Interviewer: Our subject is a patch of loops and helices on a uracil-DNA glycosylase-like domain-containing protein from Alphaproteobacteria, and the nanobody that covers it.

The target is: MVWLDDPALIAERSAALGEPHIAPLEIWREGLVGAGHPVPHFDPFDAGIAARLLLLLETPGPGPERTRFVSRDNPSGTARNLRRYLEAADIDRNDIVQWNCVPWIVHSPGARNRALRRAEIAEGIATLHGLLAKLPGVRVCILAGRVAAGAEALIKEARPDVSIITMPHPSPANVCTSPDVGQRIASALAAAKNVLIE

The starting nanobody is: QVQLQESGGGLVQPGGSLRLSCAASGFTFSSDLMNWVRQAPEKGLEWVSAISTRGGVTWYKDSVKGRFTVSRDNAKNTLYLQMNSLKPEDAAQYYCAKLRRSKDGVSHYRGQGTQVTVSS

Predicted starting complex, target first:
Amino acid sequence: MVWLDDPALIAERSAALGEPHIAPLEIWREGLVGAGHPVPHFDPFDAGIAARLLLLLETPGPGPERTRFVSRDNPSGTARNLRRYLEAADIDRNDIVQWNCVPWIVHSPGARNRALRRAEIAEGIATLHGLLAKLPGVRVCILAGRVAAGAEALIKEARPDVSIITMPHPSPANVCTSPDVGQRIASALAAAKNVLIE
Amino acid sequence: QVQLQESGGGLVQPGGSLRLSCAASGFTFSSDLMNWVRQAPEKGLEWVSAISTRGGVTWYKDSVKGRFTVSRDNAKNTLYLQMNSLKPEDAAQYYCAKLRRSKDGVSHYRGQGTQVTVSS
């Protein structure tokens, strides 16, 4: 079991950012960086433009040193939970792209993660038009948490062909509140897997 | 066996045009996204363009957008790249590419390539 706090693994992922399945998304991401946003990379070990499942979380975790990639392999509690749930649901990383509704880091260096402002959420969700255009194969979108659930209207309008499934956010703080939270996450992921199988 | 065979390269003057073709076999062509990539001497592989399974969505590297057009003919299992207004920096070995998925990650299949040379 390997985590993206190992310099060798970070270097391996960074070297893969030019691969054909990822490069179009990275070019799109660079547009956000050029506008001044600190945006983590897409994970080149996921499906990229070939994704059939889009998983949307809220925003990248605190600190650019810790969040180089939007990945189930990050050394964070949320990523550890998400990796476990995705593996239990038998969701192939070759079918999924993981991203955030507010794709950039919103906190100051050294500050704790804070609640998003309404304007930040609106700005982030608006970028999803461009992302959805780059993911023509997506058949199901999972919205993880209340912020991501706010993207539902945009996705329905832009992609009425896509099934939308909401689930609780997989953070340890949320999952620890009730065993029901973990069961709801597992059920949502199983429903998404069924869309991919049919 | 996945097979990809590129053709249509050659020598052209700056501002000229070429049309590349890629014949595909050994997989269901109409079910896969297809890519063009290129490699200049002593440089790494550079992604150029992609096209969705039915051709409705296309992607281009910024430096070729407006000059290059990717297309596909799913009945003939063939991918195309129309290259107009060619520049010296476009000179490279050009490959078509199909995603390769394994438990160890995502990579790509590509053919032998076709050489594009741009010189006065």
């Amino acid at each position: 079991m390997v985590w993206l706090d190992d310099p060798a693994l970070i270097a391996e992922r960074s070297a893969a950012l030019g691969e054909p399945h990822i490069a179009p998304l990275e070019i799109w991401r660079e547009g956000l960086v050029g506008a001044g946003h600190p945006v983590p990379h897409f994970d080149p070990f996921d499906a990229g433009i070939a994704a059939r499942l889009l998983l949307l979380l809220e925003t990248p975790g605190p600190g650019p040193e810790r969040t180089r990639f939007v990945s189930r392999d990050n050394p964070s509690g949320t990523a550890r939970n998400l990796r476990r749930y995705l593996e239990a649901a038998d969701i192939d990383r070759n079918d999924i792209v993981q991203w955030n509704c507010v794709p950039w880091i919103v906190h100051s260096p050294g500050a704790r993660n804070r609640a998003l402002r309404r304007a930040e959420i609106a700005e982030g969700i608006a970028t999803l038009h461009g992302l959805l255009a780059k993911l023509p194969g997506v058949r199901v979108c999972i919205l993880a948490g209340r912020v991501a659930a706010g993207a539902e209207a945009l996705i329905k309008e832009a992609r009425p062909d896509v099934s939308i499934i909401t689930m609780p956010h997989p953070s340890p703080a949320n999952v620890c509140t009730s065993p029901d939270v973990g069961q709801r996450i597992a059920s949502a992921l199983a429903a998404a897997k069924n869309v991919l199988i049919e | 066996q996945v097979q990809l065979q590129e053709s249509g390269g050659g020598l052209v003057q700056p501002g000229g045009s070429l049309r590349l073709s890629c014949a595909a076999s050994g997989f269901t062509f109409s079910s896969d996204l297809m890519n063009w990539v290129r490699q200049a001497p002593e440089k790494g592989l550079e992604w150029v363009s992609a096209i969705s399974t039915r051709g409705g969505v296309t992607w281009y590297k910024d430096s070729v957008k407006g000059r290059f057009t990717v297309s596909r003919d799913n009945a003939k299992n063939t991918l195309y790249l129309q290259m107009n207004s060619l520049k010296p920096e476009d000179a490279a070995q050009y490959y078509c590419a199909k995603l390769r998925r394994s438990k160890d990650g995502v990579s790509h299949y590509r053919g032998q390539g076709t050489q594009v040379t741009v010189s006065s």

How do they meet?

Designer: With each chain numbered sequentially, not by antibody convention, the binder's framework W47 lies against target P20, A23, P24 and I27. CDR1 touches target P20 and I49, CDR2 reaches P24, K134 and P136, and CDR3 meets E19 through H21, plus N94. These structures, and every verdict on whether a swap helps, hurts or maintains binding, are computed rather than measured.

Interviewer: The start is our reference, meaning the best design so far. In CDR3, H108 hydrogen-bonds to target E19 and touches P20. What does H108Y do?

Designer: Predicted binding is weaker. The variant cannot be placed reliably on the target, so the cause is unclear.

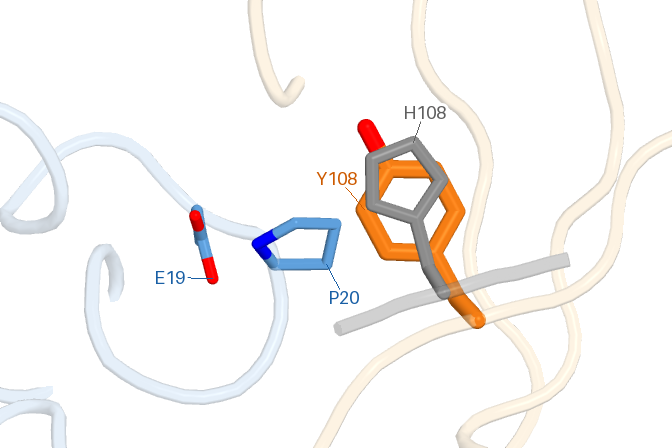
H108Y beside target E19 and P20, with the old side chain gray, the new one orange and target residues blue. In every panel, a dashed line is a polar contact in that particular model; the text counts only contacts that most of the models share.

Interviewer: In CDR2, W59 rests against target P24, K134 and P136. And W59Y?

Designer: The modelled interaction gets weaker. The pose is uncertain, but tyrosine's smaller ring may cover this patch less fully.

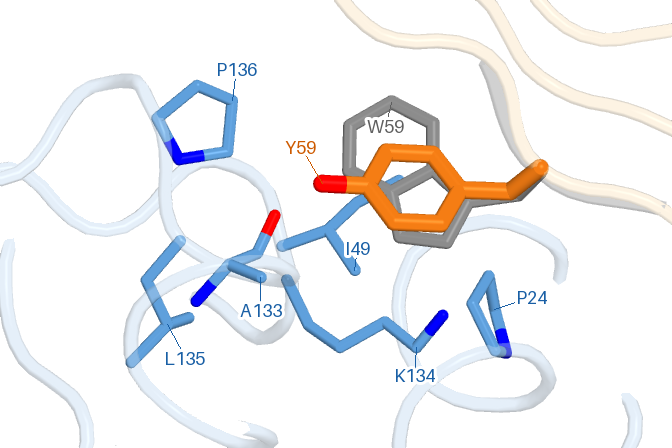
W59Y laid onto the earlier design's pose, near target P24, K134 and P136.

Interviewer: R101 in CDR3 touches target N94 and hydrogen-bonds to its backbone. What about R101I?

Designer: It is predicted to weaken binding. No dependable pose emerges, though isoleucine's side chain cannot supply that bond.

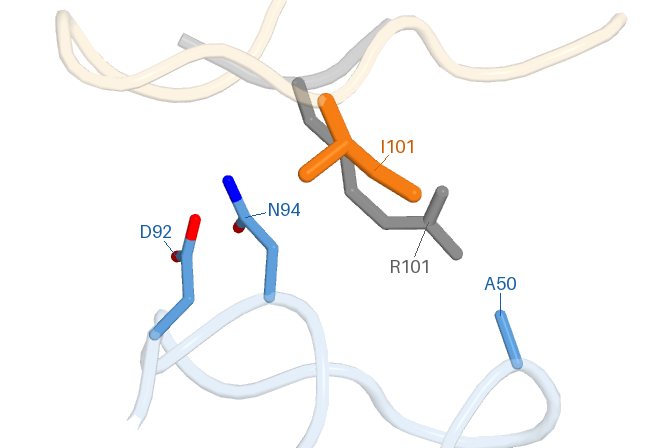
R101I laid onto the earlier design's pose, near target A50, D92 and N94.

Interviewer: L99, also in CDR3, contacts target H21. How does L99M fare?

Designer: Predicted binding is much stronger, and this becomes the reference. M99 reaches target A50 and N94. Binder W59 gains contact with target I49 and a hydrogen bond to the K134 backbone, while binder H108 now touches target H21. Flexible, unbranched methionine may let the whole interface settle.

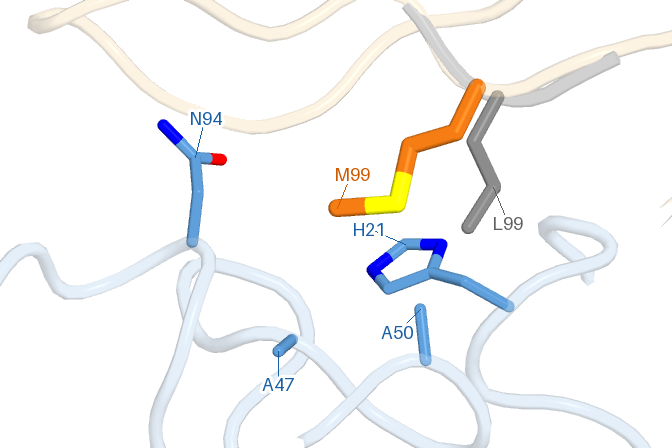
L99M among target H21, A47, A50 and N94.

Interviewer: With W59 now touching target I49 and bonding to K134 as well, what does W59Y do?

Designer: It greatly weakens predicted binding and leaves the pose unresolved. Tyrosine probably cannot span everything tryptophan's double ring covers.

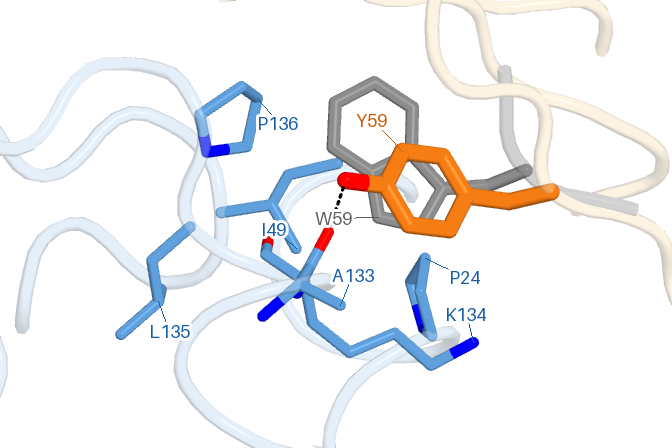
W59Y near target P24, I49, K134 and P136.

Interviewer: Binder H108 now touches target P20 and H21 while bonding to E19. What of H108Y alongside M99?

Designer: The modelled interaction gets stronger, so the swap is kept. Y108 lies against target P20 and trades the E19 bond for bonds to H21's backbone and side chain, while framework V37 loses contact with P20. The same swap was unfavorable with L99, suggesting that methionine changes how the larger ring can sit.

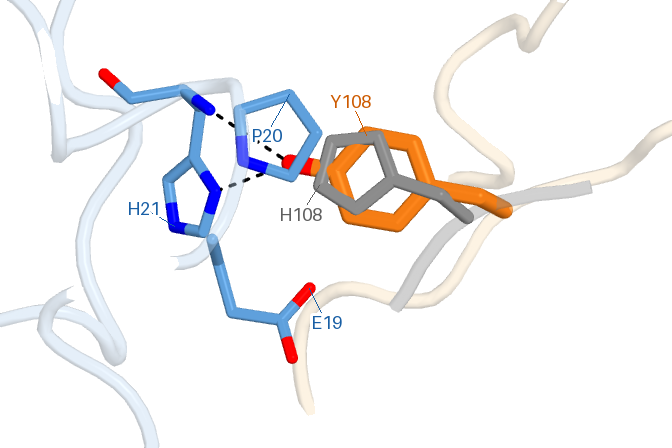
H108Y beside target E19, P20 and H21.

Interviewer: The binder's own A50, in CDR2, only grazes target I49. And A50F?

Designer: Predicted binding is far weaker, with no trustworthy placement. There may be no room for a phenyl ring.

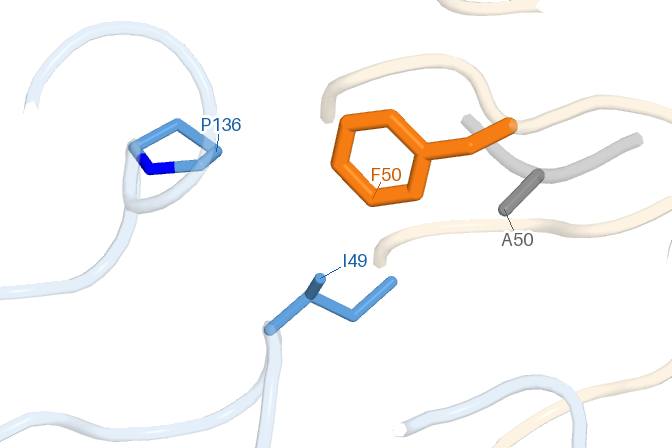
Binder A50F near target I49 and P136.

Interviewer: Y108 holds target P20 and H21. What happens with Y108L?

Designer: The modelled interaction weakens sharply. Leucine keeps the P20 contact but loses H21, so hydrophobic character alone seems insufficient.

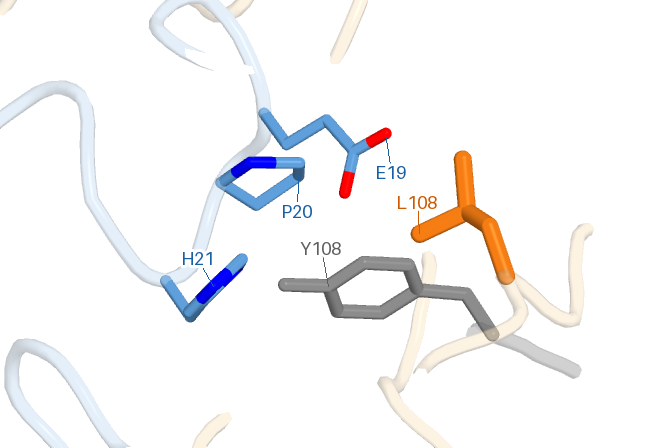
Y108L beside target E19, P20 and H21.

Interviewer: In this reference, M99 just brushes target A47 and A50. What about M99H?

Designer: It is predicted to weaken binding greatly. Histidine contacts target H21, as leucine did. Perhaps both crowd the spot that binder Y108 uses.

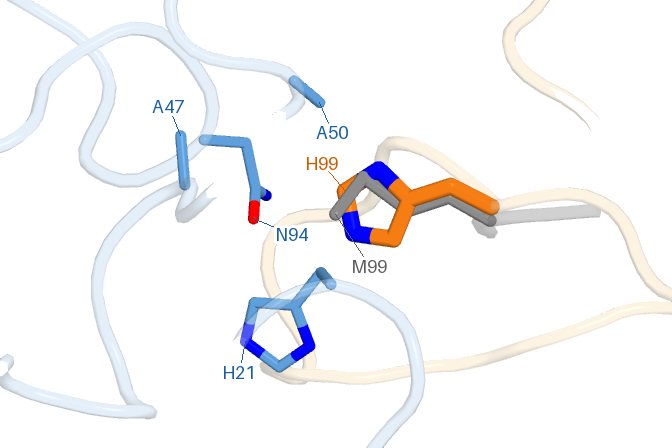
M99H among target H21, A47, A50 and N94.

Interviewer: R54 in CDR2 makes no lasting contact with the target. Does R54D matter?

Designer: Predicted binding is stronger, and the swap joins the reference. D54 has no consistent partner either, so contacts don't explain it. Replacing positive charge with negative might act at longer range.

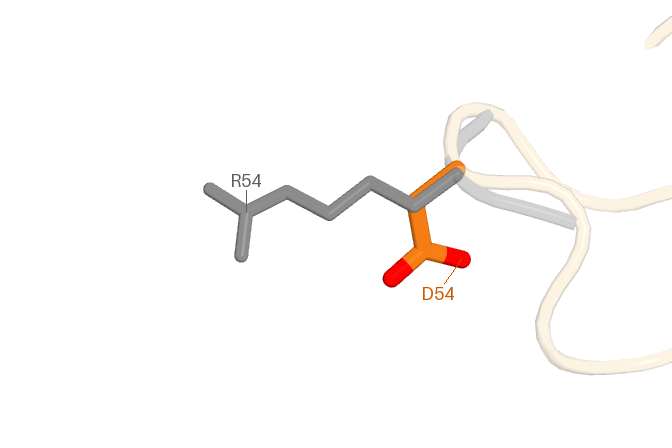
R54D, with no target residue close enough to draw.

Interviewer: Y108 now lies along target E19, P20 and H21, still bonding to H21. And Y108T?

Designer: The modelled interaction gets much weaker. Threonine touches only P20, although binder R101 adds contact with target N94. Its short side chain probably cannot span the loop.

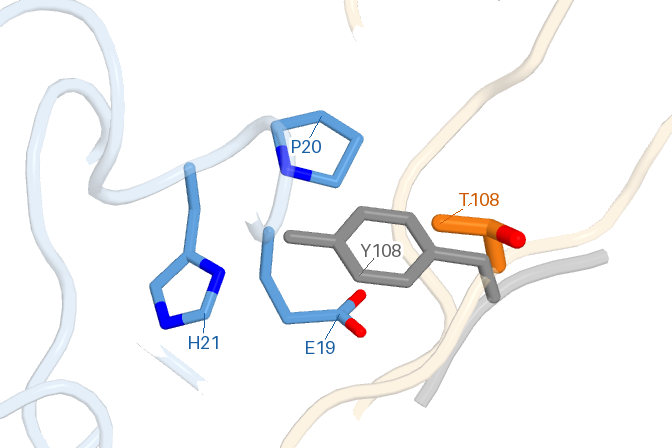
Y108T beside target E19, P20 and H21.

Interviewer: What if Y108R replaces the ring lying along those same three residues?

Designer: Predicted binding is far weaker, and the pose is uncertain. Arginine has length, but its flexible, charged chain may be a poor substitute for a ring against proline.

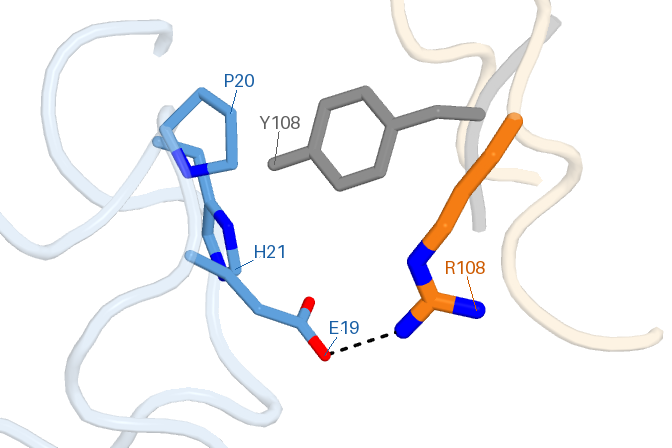
Y108R beside target E19, P20 and H21.

Interviewer: R101 still bonds to the backbone of target N94. How does R101F do?

Designer: It weakens the modelled interaction greatly. Phenylalanine touches target A47 and N94, but arginine's bond disappears, as does the one from binder S102's backbone to N94. Nonpolar contact apparently cannot repay those losses.

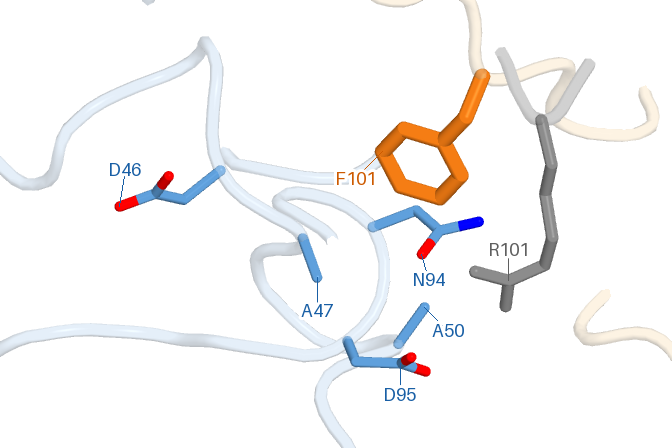
R101F near target D46, A47, A50, N94 and D95.

Interviewer: And R101Y, at that same link to target N94?

Designer: Predicted binding is again much weaker. Without a reliable pose, I can only infer that tyrosine's hydroxyl doesn't reproduce arginine's bonding geometry.

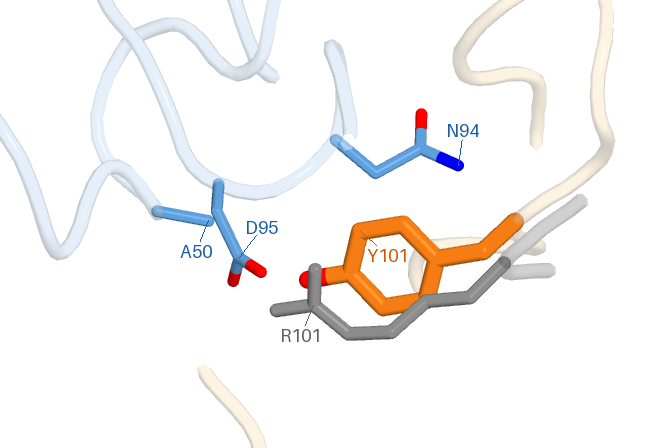
R101Y near target A50, N94 and D95.

Interviewer: W59 currently covers target P24, I49, K134 and P136, without a hydrogen bond. What does W59Y do here?

Designer: It is predicted to weaken binding. Tyrosine bonds to the K134 backbone and keeps the other contacts except P136. Broad coverage seems worth more than the added bond.

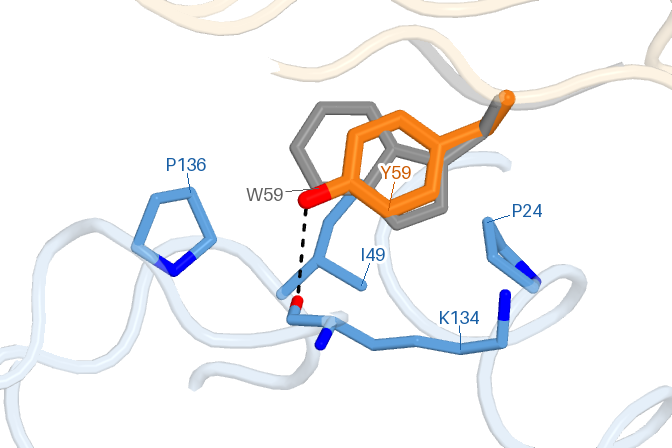
W59Y among target P24, I49, K134 and P136.

Interviewer: S52 in CDR2 also touches target P136. What about S52V?

Designer: The modelled interaction is far weaker, with no settled placement. Branched valine may crowd the proline, or the binder's loop may need serine's hydroxyl.

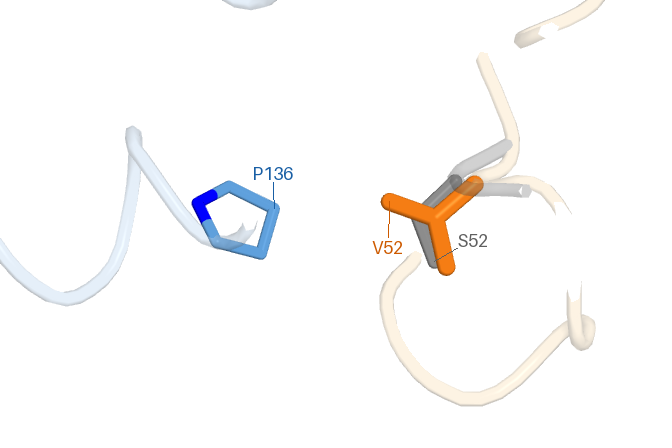
S52V beside target P136.

Interviewer: Y108 contacts target E19 through H21 and hydrogen-bonds to H21. What if Y108F removes its hydroxyl?

Designer: Predicted binding is about the same, and the reference keeps tyrosine. Phenylalanine contacts P20 and H21 without the bonds, suggesting that the ring does most of the work.

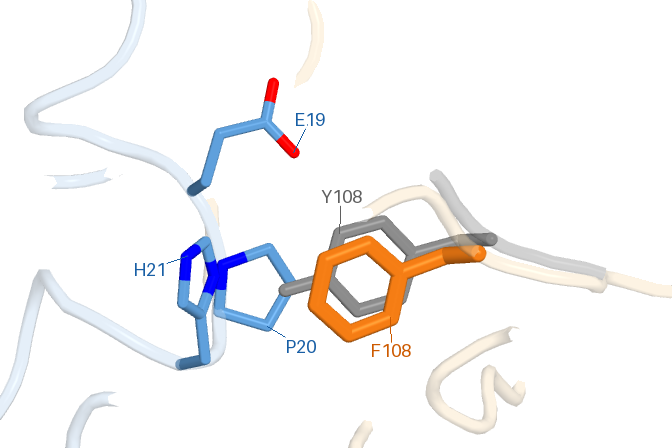
Y108F beside target E19, P20 and H21.

Interviewer: G105 in CDR3 skims target N94. And G105T?

Designer: The modelled interaction is essentially unchanged, so glycine stays. T105 bonds to N94 through its own backbone, apparently for little net benefit.

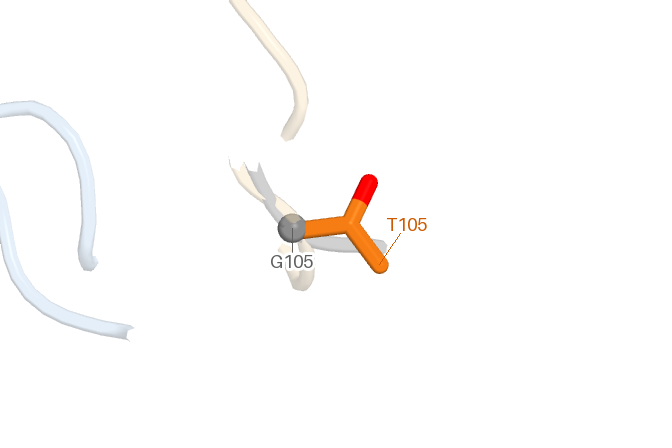
G105T, with no target residue close enough to draw.

Interviewer: Which design comes out best overall?

Designer: The one carrying R54D/L99M/H108Y, with a confidently modelled interface and much stronger predicted binding than the start.

Its sequence is: QVQLQESGGGLVQPGGSLRLSCAASGFTFSSDLMNWVRQAPEKGLEWVSAISTDGGVTWYKDSVKGRFTVSRDNAKNTLYLQMNSLKPEDAAQYYCAKMRRSKDGVSYYRGQGTQVTVSS

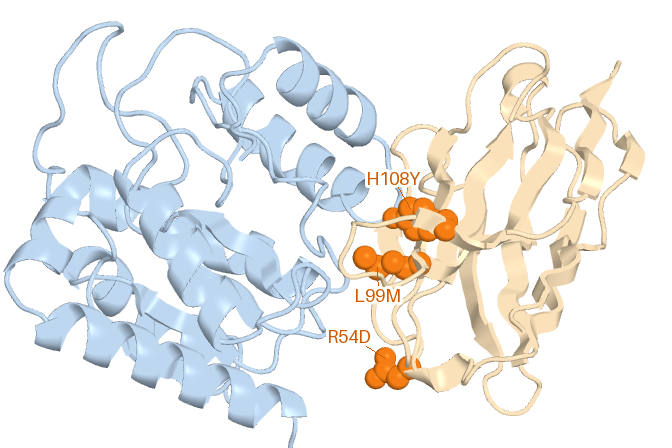
The whole final complex, target pale blue and binder pale orange, with the R54D/L99M/H108Y side chains as orange spheres.

Interviewer: So what does this target want from a binder?

Designer: The predictions favor aromatic surfaces against its prolines: tyrosine or phenylalanine at binder position 108 over target P20 and H21, and tryptophan at 59 spanning target P24, I49, K134 and P136. Binder W47 also covers target P20 and P24, though no variant tests it. Elsewhere on the binder, they favor flexible methionine at 99, which appears to accommodate the ring at 108, arginine at 101 to bond with the target's N94 backbone, and aspartate over arginine at 54.

They disfavor extra bulk at binder 50 and 52, a smaller ring at 59, leucine or histidine at 99, hydrophobic or aromatic replacements at 101, and nonaromatic side chains at 108.